Client: The target is a permuted papain-like amidase of the YaeF/YiiX, C92 family, from Bacillales.

Target sequence: MRMRRGDVVFVQGKGIISQIIRYFDEGKFSHCAIVASHDEVIEADYNTRVALRRFREDKYNIIEVIDLGLTWDQRSSVYESAMGHIGKRYDYVQLLWYMIRKVFRFEGHNRLNNPKHMICSELVFIVLDEIGVLDDLEIRERFFRGIDLTPNELYDLVCYVAKCKPSKNPDEIKI

Starting minibinder: DRLARIVDEIERLIRRSGLSSRERRRLRMLMRLLHFIVRQVLDDDDDDEEDERELFALLRELERFIRRAIRRERRRRQ

A model of the two together, with the target as the first chain:
């Protein structure tokens, strides 16, 4: 599997929490992260704090890496933005809110959002928003939930952005 | 403990509900996640009263949503 700094990775975990998340989110993914290098990610995950970690392919049933067509400067900015969130605790209240929203199928926003904590999709959204790749009006209208997106809702956003910005080939930039 | 009591109330609501088998199954799956979350919030060494208050407020909203669903199902059957 090939991944580069600034890509976004979506995964299907193997555990019971992953199964519950996917059951309600009605999609194939339960988690997402910012790619930091060929074998590292920056992620907000339960049971731990936001951290830079070695990416372990054997943890997951499905892995999909999305290339957003970022320049090398943008990829550095993604990395720096994501690193700025290291140490934040997981937002269990937000996770529960997402699942309640899915159970009752309503479109409300979480009124109890706590900026000191975050879940995996919030981290990715915030990072992408900070570097400006989400500034397009059509994107903002289509994905009005913004920071309140579940992993599979975020996957739809990231795929949409990738279609709007064709992939650049960083292999043509040789050292 | 307020969290334990409201969780027990929600479980009783689900058991006594006239909700469909599908709705009850979805709520039971949600309750599995809820039990995990409550455990994580209460076991965190850095836990503070704000996190517990936020969780309690969300559980009260969940209770309201469940009660509305029960009332809707009762009207449909009448």
């Amino acid at each position: 599997m090939r991944m580069r700094r600034g890509d976004v990775v979506f995964v299907q975990g193997k555990g019971i929490i992953s199964q519950i998340i996917r059951y309600f989110d009605e999609g194939k993914f339960s988690h997402c992260a910012i790619v930091a290098s060929h074998d590292e990610v920056i992620e907000a995950d339960y049971n731990t704090r936001v951290a830079l970690r070695r990416f372990r392919e054997d943890k997951y049933n499905i892995i999909e890496v999305i290339d957003l067509g970022l320049t090398w400067d943008q990829r550095s900015s993604v990395y720096e933005s994501a690193m700025g969130h290291i140490g934040k605790r997981y937002d269990y209240v937000q996770l529960l809110w997402y699942m309640i929203r899915k159970v009752f199928r309503f479109e409300g926003h979480n009124r109890l959002n706590n900026p000191k904590h975050m879940i995996c999709s919030e981290l990715v959204f915030i990072v992408l928003d900070e570097i400006g790749v989400l500034d397009d009006l059509e994107i903002r209208e289509r994905f009005f939930r913004g920071i309140d997106l579940t992993p599979n809702e975020l996957y739809d956003l990231v795929c949409y952005v990738a279609k709007c910005k064709p992939s650049k080939n960083p292999d043509e930039i040789k050292i | 403990d307020r969290l334990a009591r409201i969780v027990d109330e929600i479980e009783r609501l689900i058991r006594r509900s006239g909700l469909s088998s599908r709705e009850r199954r979805r709520l039971r799956m949600l309750m599995r996640l809820l039990h995990f979350i409550v455990r994580q919030v209460l076991d965190d060494d850095d836990d503070d009263e704000e996190d517990e208050r936020e969780l309690f407020a969300l559980l009260r909203e969940l209770e309201r949503f469940i009660r509305r669903a029960i009332r809707r199902e009762r009207r449909r059957r009448q």

Consultant: All structures and outcomes here are computed, with no experimental confirmation.

Client: The first candidate changes binder phenylalanine 36 to leucine, glutamate 50 to leucine and glutamate 54 to arginine. On the target, the phenylalanine touches Ile17 and Tyr46, while the glutamates respectively graze Asn114 and meet Val93. Is this favourable for binding?

Consultant: It looks neutral in the prediction, so the start remains the running best. Arg54 gains a salt bridge to target Asp91, Leu36 shifts to target Ile16, and Leu50 has no stable partner. Gains and losses may cancel.

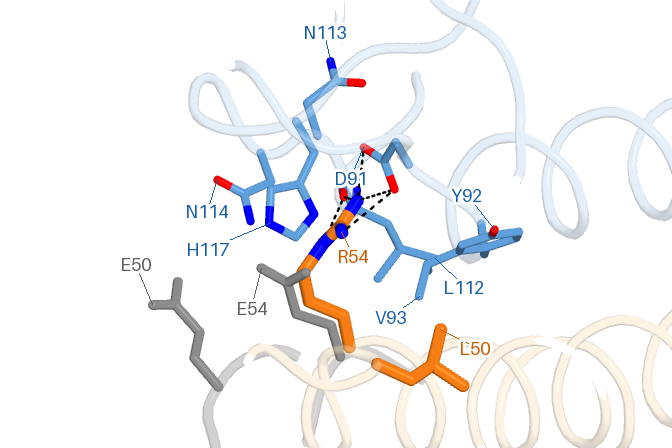
Glutamate 54 to arginine and glutamate 50 to leucine near target Asp91, Val93 and Asn114, with old side chains gray, new ones orange and target residues blue. These views use one predicted model apiece and draw its polar contacts as dashes; the discussion ignores those that don't recur across predictions.

Client: Binder Ala57 grazes target Leu112. Rate alanine 57 to methionine for affinity.

Consultant: Predicted null. The longer side chain still only skims that leucine.

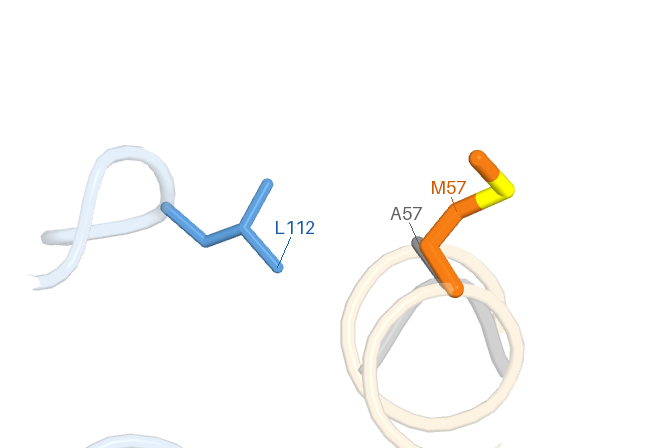
Alanine 57 to methionine beside target Leu112.

Client: What is the expected effect of phenylalanine 36 to valine, isoleucine 37 to tyrosine and alanine 69 to valine? The phenylalanine meets target Ile17 and Tyr46, the isoleucine Tyr92 and Leu96, and the alanine brushes Phe104.

Consultant: Expected to diminish binding greatly. The binder cannot be placed reliably on the target. Tyrosine may crowd position 37, but no single change can be blamed.

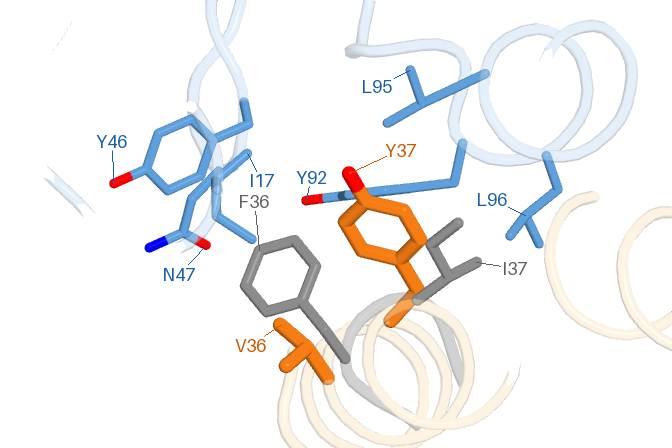
Isoleucine 37 to tyrosine and phenylalanine 36 to valine near target Ile17, Tyr46, Tyr92 and Leu96.

Client: If we change alanine 57, at the edge of target Leu112, to isoleucine, should the binder improve?

Consultant: No, expect no meaningful change. Isoleucine does rest against that leucine, but the contact apparently adds little.

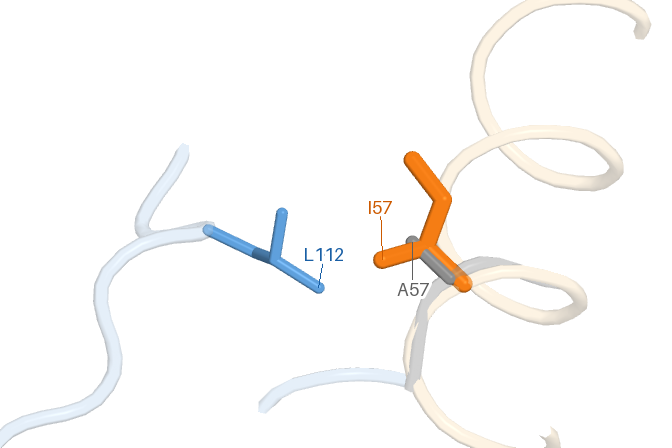
Alanine 57 to isoleucine beside target Leu112.

Client: Binder Glu50 brushes target Asn114. State whether glutamate 50 to arginine is favourable or unfavourable.

Consultant: Neither; it is predicted neutral. Arginine only skims target Asn113 and Asn114, probably too loosely for the reversed charge to matter.

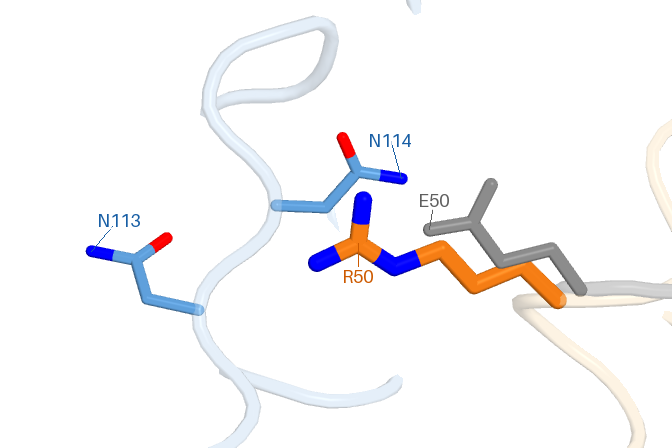
Glutamate 50 to arginine near target Asn113 and Asn114.

Client: Binder Ile37, in helix 2, lies against target Tyr92 and Leu96. Rate isoleucine 37 to valine for affinity.

Consultant: Predicted positive, making this the running best. Valine keeps both partners, binder Leu33 and Leu34 now reach target Leu96, and binder Gln40 hydrogen-bonds to target Tyr92, though some packing elsewhere is lost. The smaller side chain may let the helix settle closer.

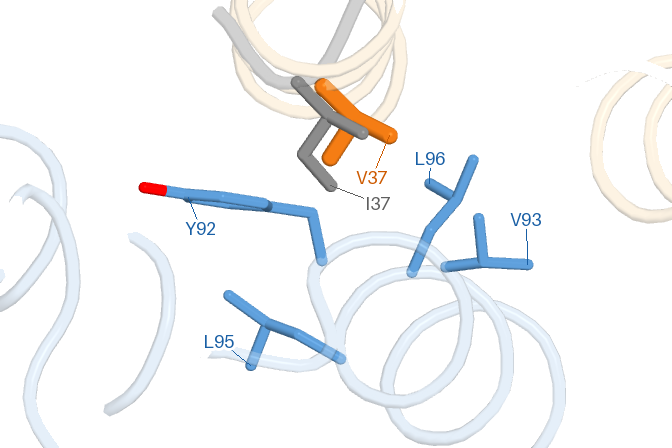
Isoleucine 37 to valine beside target Tyr92 and Leu96.

Client: What should I expect from leucine 30 to isoleucine, aspartate 46 to serine and phenylalanine 65 to leucine? The leucine touches target Phe24, Met99, Ile100 and Val103; the aspartate pairs with Arg49 and Arg89; the phenylalanine meets Ile100, Phe104 and Phe106.

Consultant: Expect much weaker binding. Ile30 keeps its partners, Ser46 loses the salt bridges, and Leu65 loses target Ile100. Lost charge pairing or awkward branching at position 30 could contribute; neither is isolated.

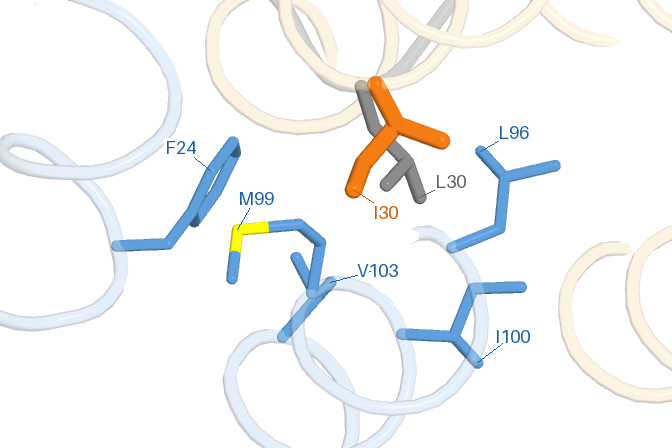
Leucine 30 to isoleucine among target Phe24, Met99, Ile100 and Val103.

Client: Binder Met29 rests on target Ile20, Tyr23 and Phe24. Should methionine 29 to aspartate improve binding?

Consultant: No, expect a decline. Aspartate hardly reaches the two rings, and a short, charged group probably suits this greasy patch poorly.

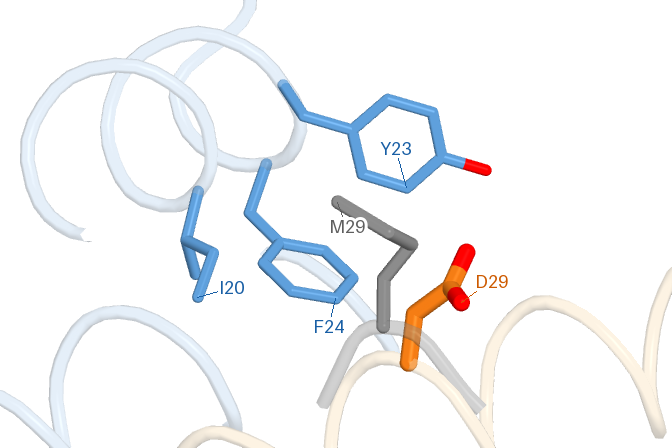
Methionine 29 to aspartate near target Ile20, Tyr23 and Phe24.

Client: Consider leucine 34 to alanine, aspartate 46 to glutamate and leucine 58 to valine. Their target partners are, respectively, Leu96; Arg49 and Arg89; and Leu96, Trp97 and Ile100. Favourable or unfavourable?

Consultant: Neither, as modelled. Ala34 and Glu46 keep those partners, while Val58 trades target Ile100 for Val93 and Leu112. The chemistry seems largely preserved.

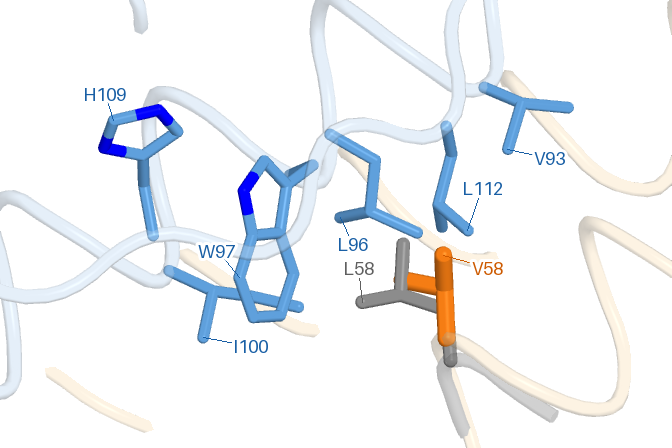
Leucine 58 to valine among target Val93, Leu96, Trp97, Ile100 and Leu112.

Client: Rate methionine 29 to isoleucine, at the contact with target Ile20, Tyr23 and Phe24.

Consultant: Positive for predicted affinity; it joins Val37 in the running best. Isoleucine holds the same patch, perhaps benefiting from being less flexible while still hydrophobic. Elsewhere, binder Leu33 regains target Ile17, and binder Glu50 pairs with target Lys116.

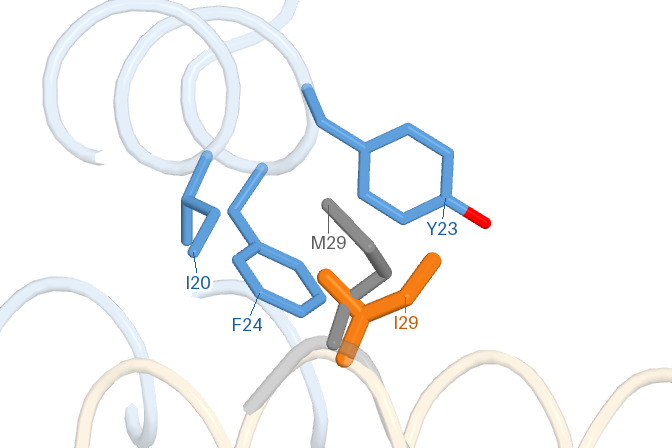
Methionine 29 to isoleucine near target Ile20, Tyr23 and Phe24.

Client: What is the expected effect of leucine 34 to alanine, aspartate 44 to asparagine and leucine 58 to valine? Both leucines touch target Leu96, the latter also Val93, Trp97, Ile100 and Leu112; the aspartate pairs with Arg89.

Consultant: No appreciable effect is expected. Asn44 replaces the salt bridge with a hydrogen bond, Ala34 keeps its contact, and Val58 loses only target Ile100. What remains apparently suffices.

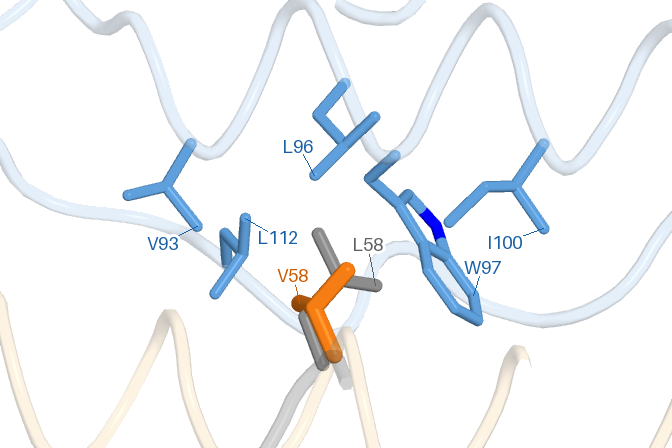
Leucine 58 to valine near target Leu96, Trp97 and Ile100.

Client: Should phenylalanine 36 to tryptophan, glutamine 40 to lysine and phenylalanine 65 to lysine improve the binder? Position 36 touches target Ile17, Tyr46 and Tyr92, position 40 hydrogen-bonds to Tyr92, and position 65 meets Ile100 and Phe104.

Consultant: Yes, improvement is expected, and all three enter the running best. Trp36 offers the same partners a broader ring. Lys40 hydrogen-bonds to target Asn47 while lying against Tyr92, and Lys65 meets target Phe104 and Phe106. The ring or the new bond may help, but the credit cannot be divided.

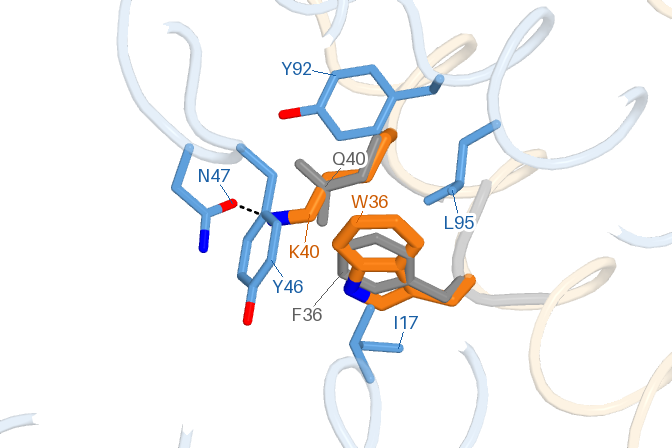
Phenylalanine 36 to tryptophan and glutamine 40 to lysine near target Ile17, Tyr46, Asn47 and Tyr92.

Client: Binder Ile66 skims target Phe104. State whether isoleucine 66 to valine is favourable or unfavourable.

Consultant: Neither; the prediction is neutral. Valine is equally peripheral. Binder Asp46 loses its salt bridges, possibly offset by binder Asp47 pairing with target Arg89.

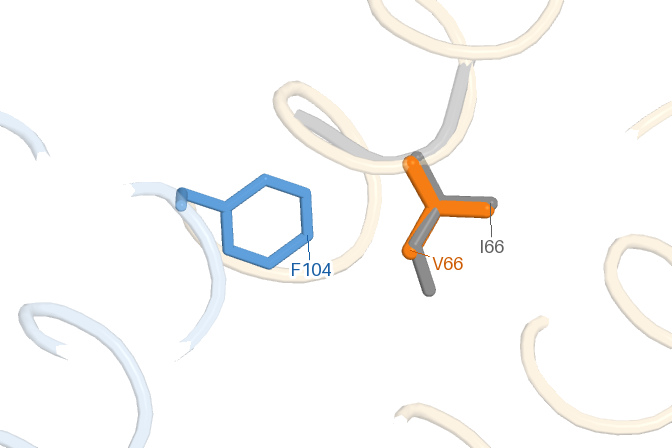
Isoleucine 66 to valine beside target Phe104.

Client: Binder Arg25 just reaches target Tyr23. Rate arginine 25 to glutamate for affinity.

Consultant: Null, as computed. Glutamate makes no lasting contact, and there was probably little to lose.

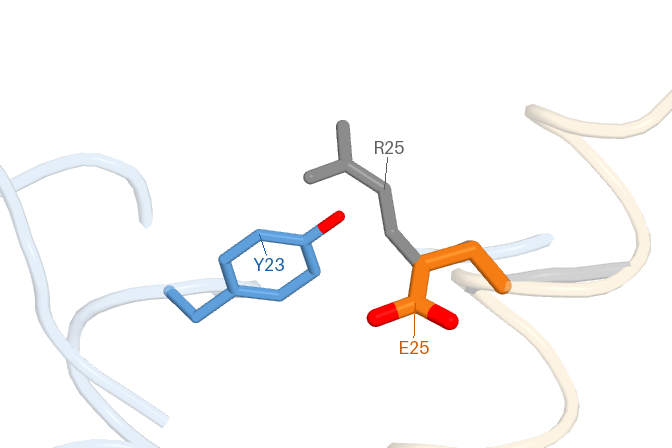
Arginine 25 to glutamate beside target Tyr23.

Client: What should I expect from leucine 27 to alanine, aspartate 48 to glutamate and glutamate 50 to tryptophan? The originals lightly touch, in order, target Val103 and Phe104; Arg89; and Asn114.

Consultant: Expect sharply diminished binding. Trp50 rests on target Asn114, but Ala27 and Glu48 disengage, and binder Leu30 loses target Met99 and Val103. Binder Leu27 may support the neighbouring packing, though this candidate cannot establish that.

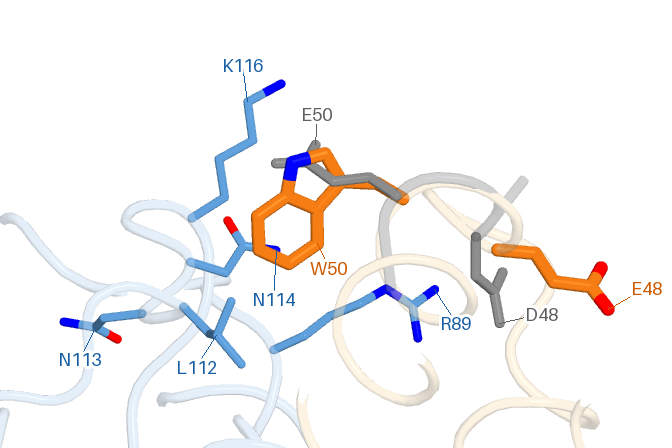
Glutamate 50 to tryptophan and aspartate 48 to glutamate near target Arg89 and Asn114.

Client: Binder Arg26 lies on target Tyr23 and Phe24, bonds to the Lys102 backbone and sits near the like-charged Arg105. Should arginine 26 to histidine help?

Consultant: No, expect no meaningful change. Histidine keeps only target Tyr23, adding a hydrogen bond to it. Reduced repulsion may balance the lost contacts.

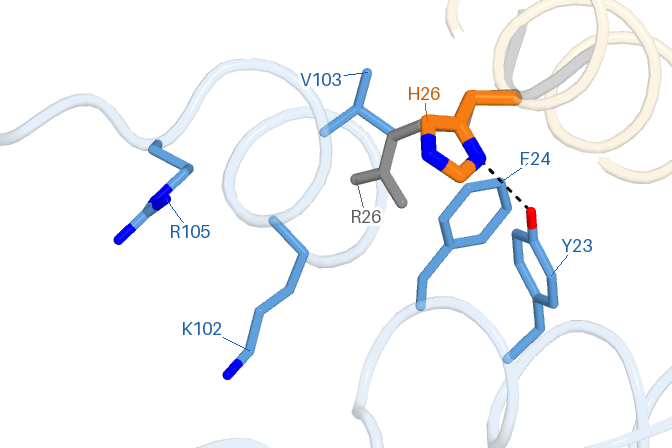
Arginine 26 to histidine near target Tyr23, Phe24, Lys102 and Arg105.

Client: Binder loop residue Asp46 pairs with target Arg49 and Arg89. Is aspartate 46 to phenylalanine favourable or unfavourable?

Consultant: Neither, by prediction. The ring lies against both arginines, which may compensate for the missing salt bridges.

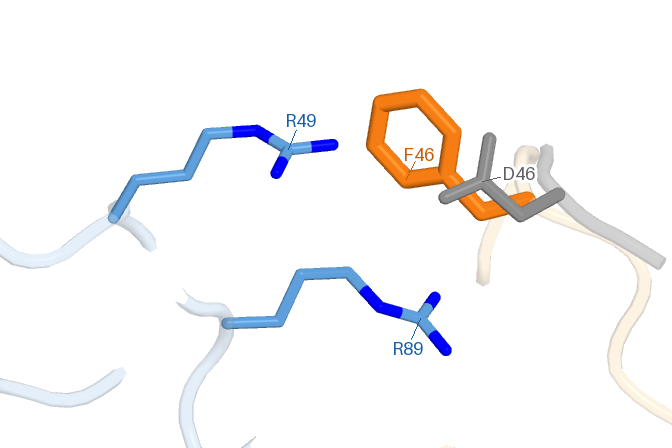
Aspartate 46 to phenylalanine beside target Arg49 and Arg89.

Client: Binder Val37 touches target Tyr92 and Leu96. Rate valine 37 to leucine for affinity.

Consultant: Predicted negative. Leucine keeps both partners, but binder Leu30, Leu33 and Leu55 lose target Ile100, Leu96 and Val93 respectively. The extra bulk probably props the surfaces apart.

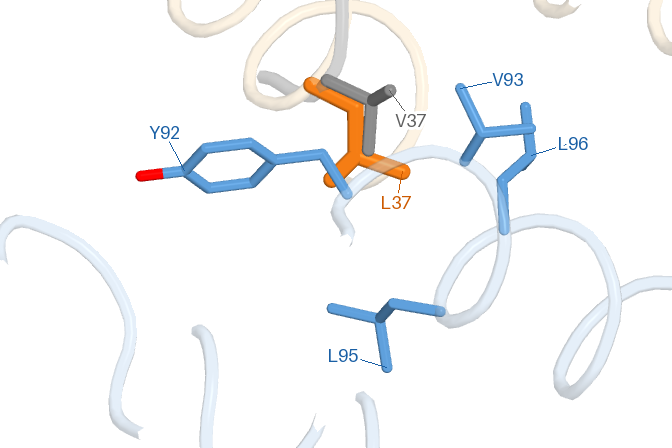
Valine 37 to leucine beside target Tyr92 and Leu96.

Client: Which design is best overall?

Consultant: The one carrying Ile29, Trp36, Val37, Lys40 and Lys65. It is predicted to bind far better than the start, with a confidently modelled interface.

Final sequence: DRLARIVDEIERLIRRSGLSSRERRRLRILMRLLHWVVRKVLDDDDDDEEDERELFALLRELERKIRRAIRRERRRRQ

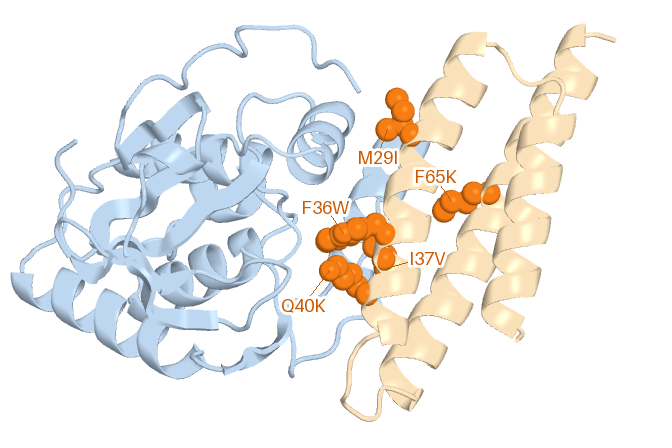
The final complex, target pale blue and binder pale orange, with side chains that differ from the start as orange spheres.

Client: What does this target want from a binder?

Consultant: The predictions favour a hydrophobic face on binder helix 2: isoleucine at 29 against target Ile20, Tyr23 and Phe24, leucines at 30 and 33 around target Met99, and a small valine at 37 against target Tyr92 and Leu96. Binder Trp36, Lys40 and Lys65 are favoured as a set.

Helix 3 leucines 58 and 62 cover target Ile100, while binder aspartates 44, 46 and 51 meet target Arg89, although the salt bridges at 44 and 46 each look replaceable. Single changes at fringe positions 25, 50, 57 and 66 offer little. Avoid aspartate at 29 and extra bulk at 37, and be cautious with binder Leu27 and Leu30, each altered only within a combination predicted to be much worse.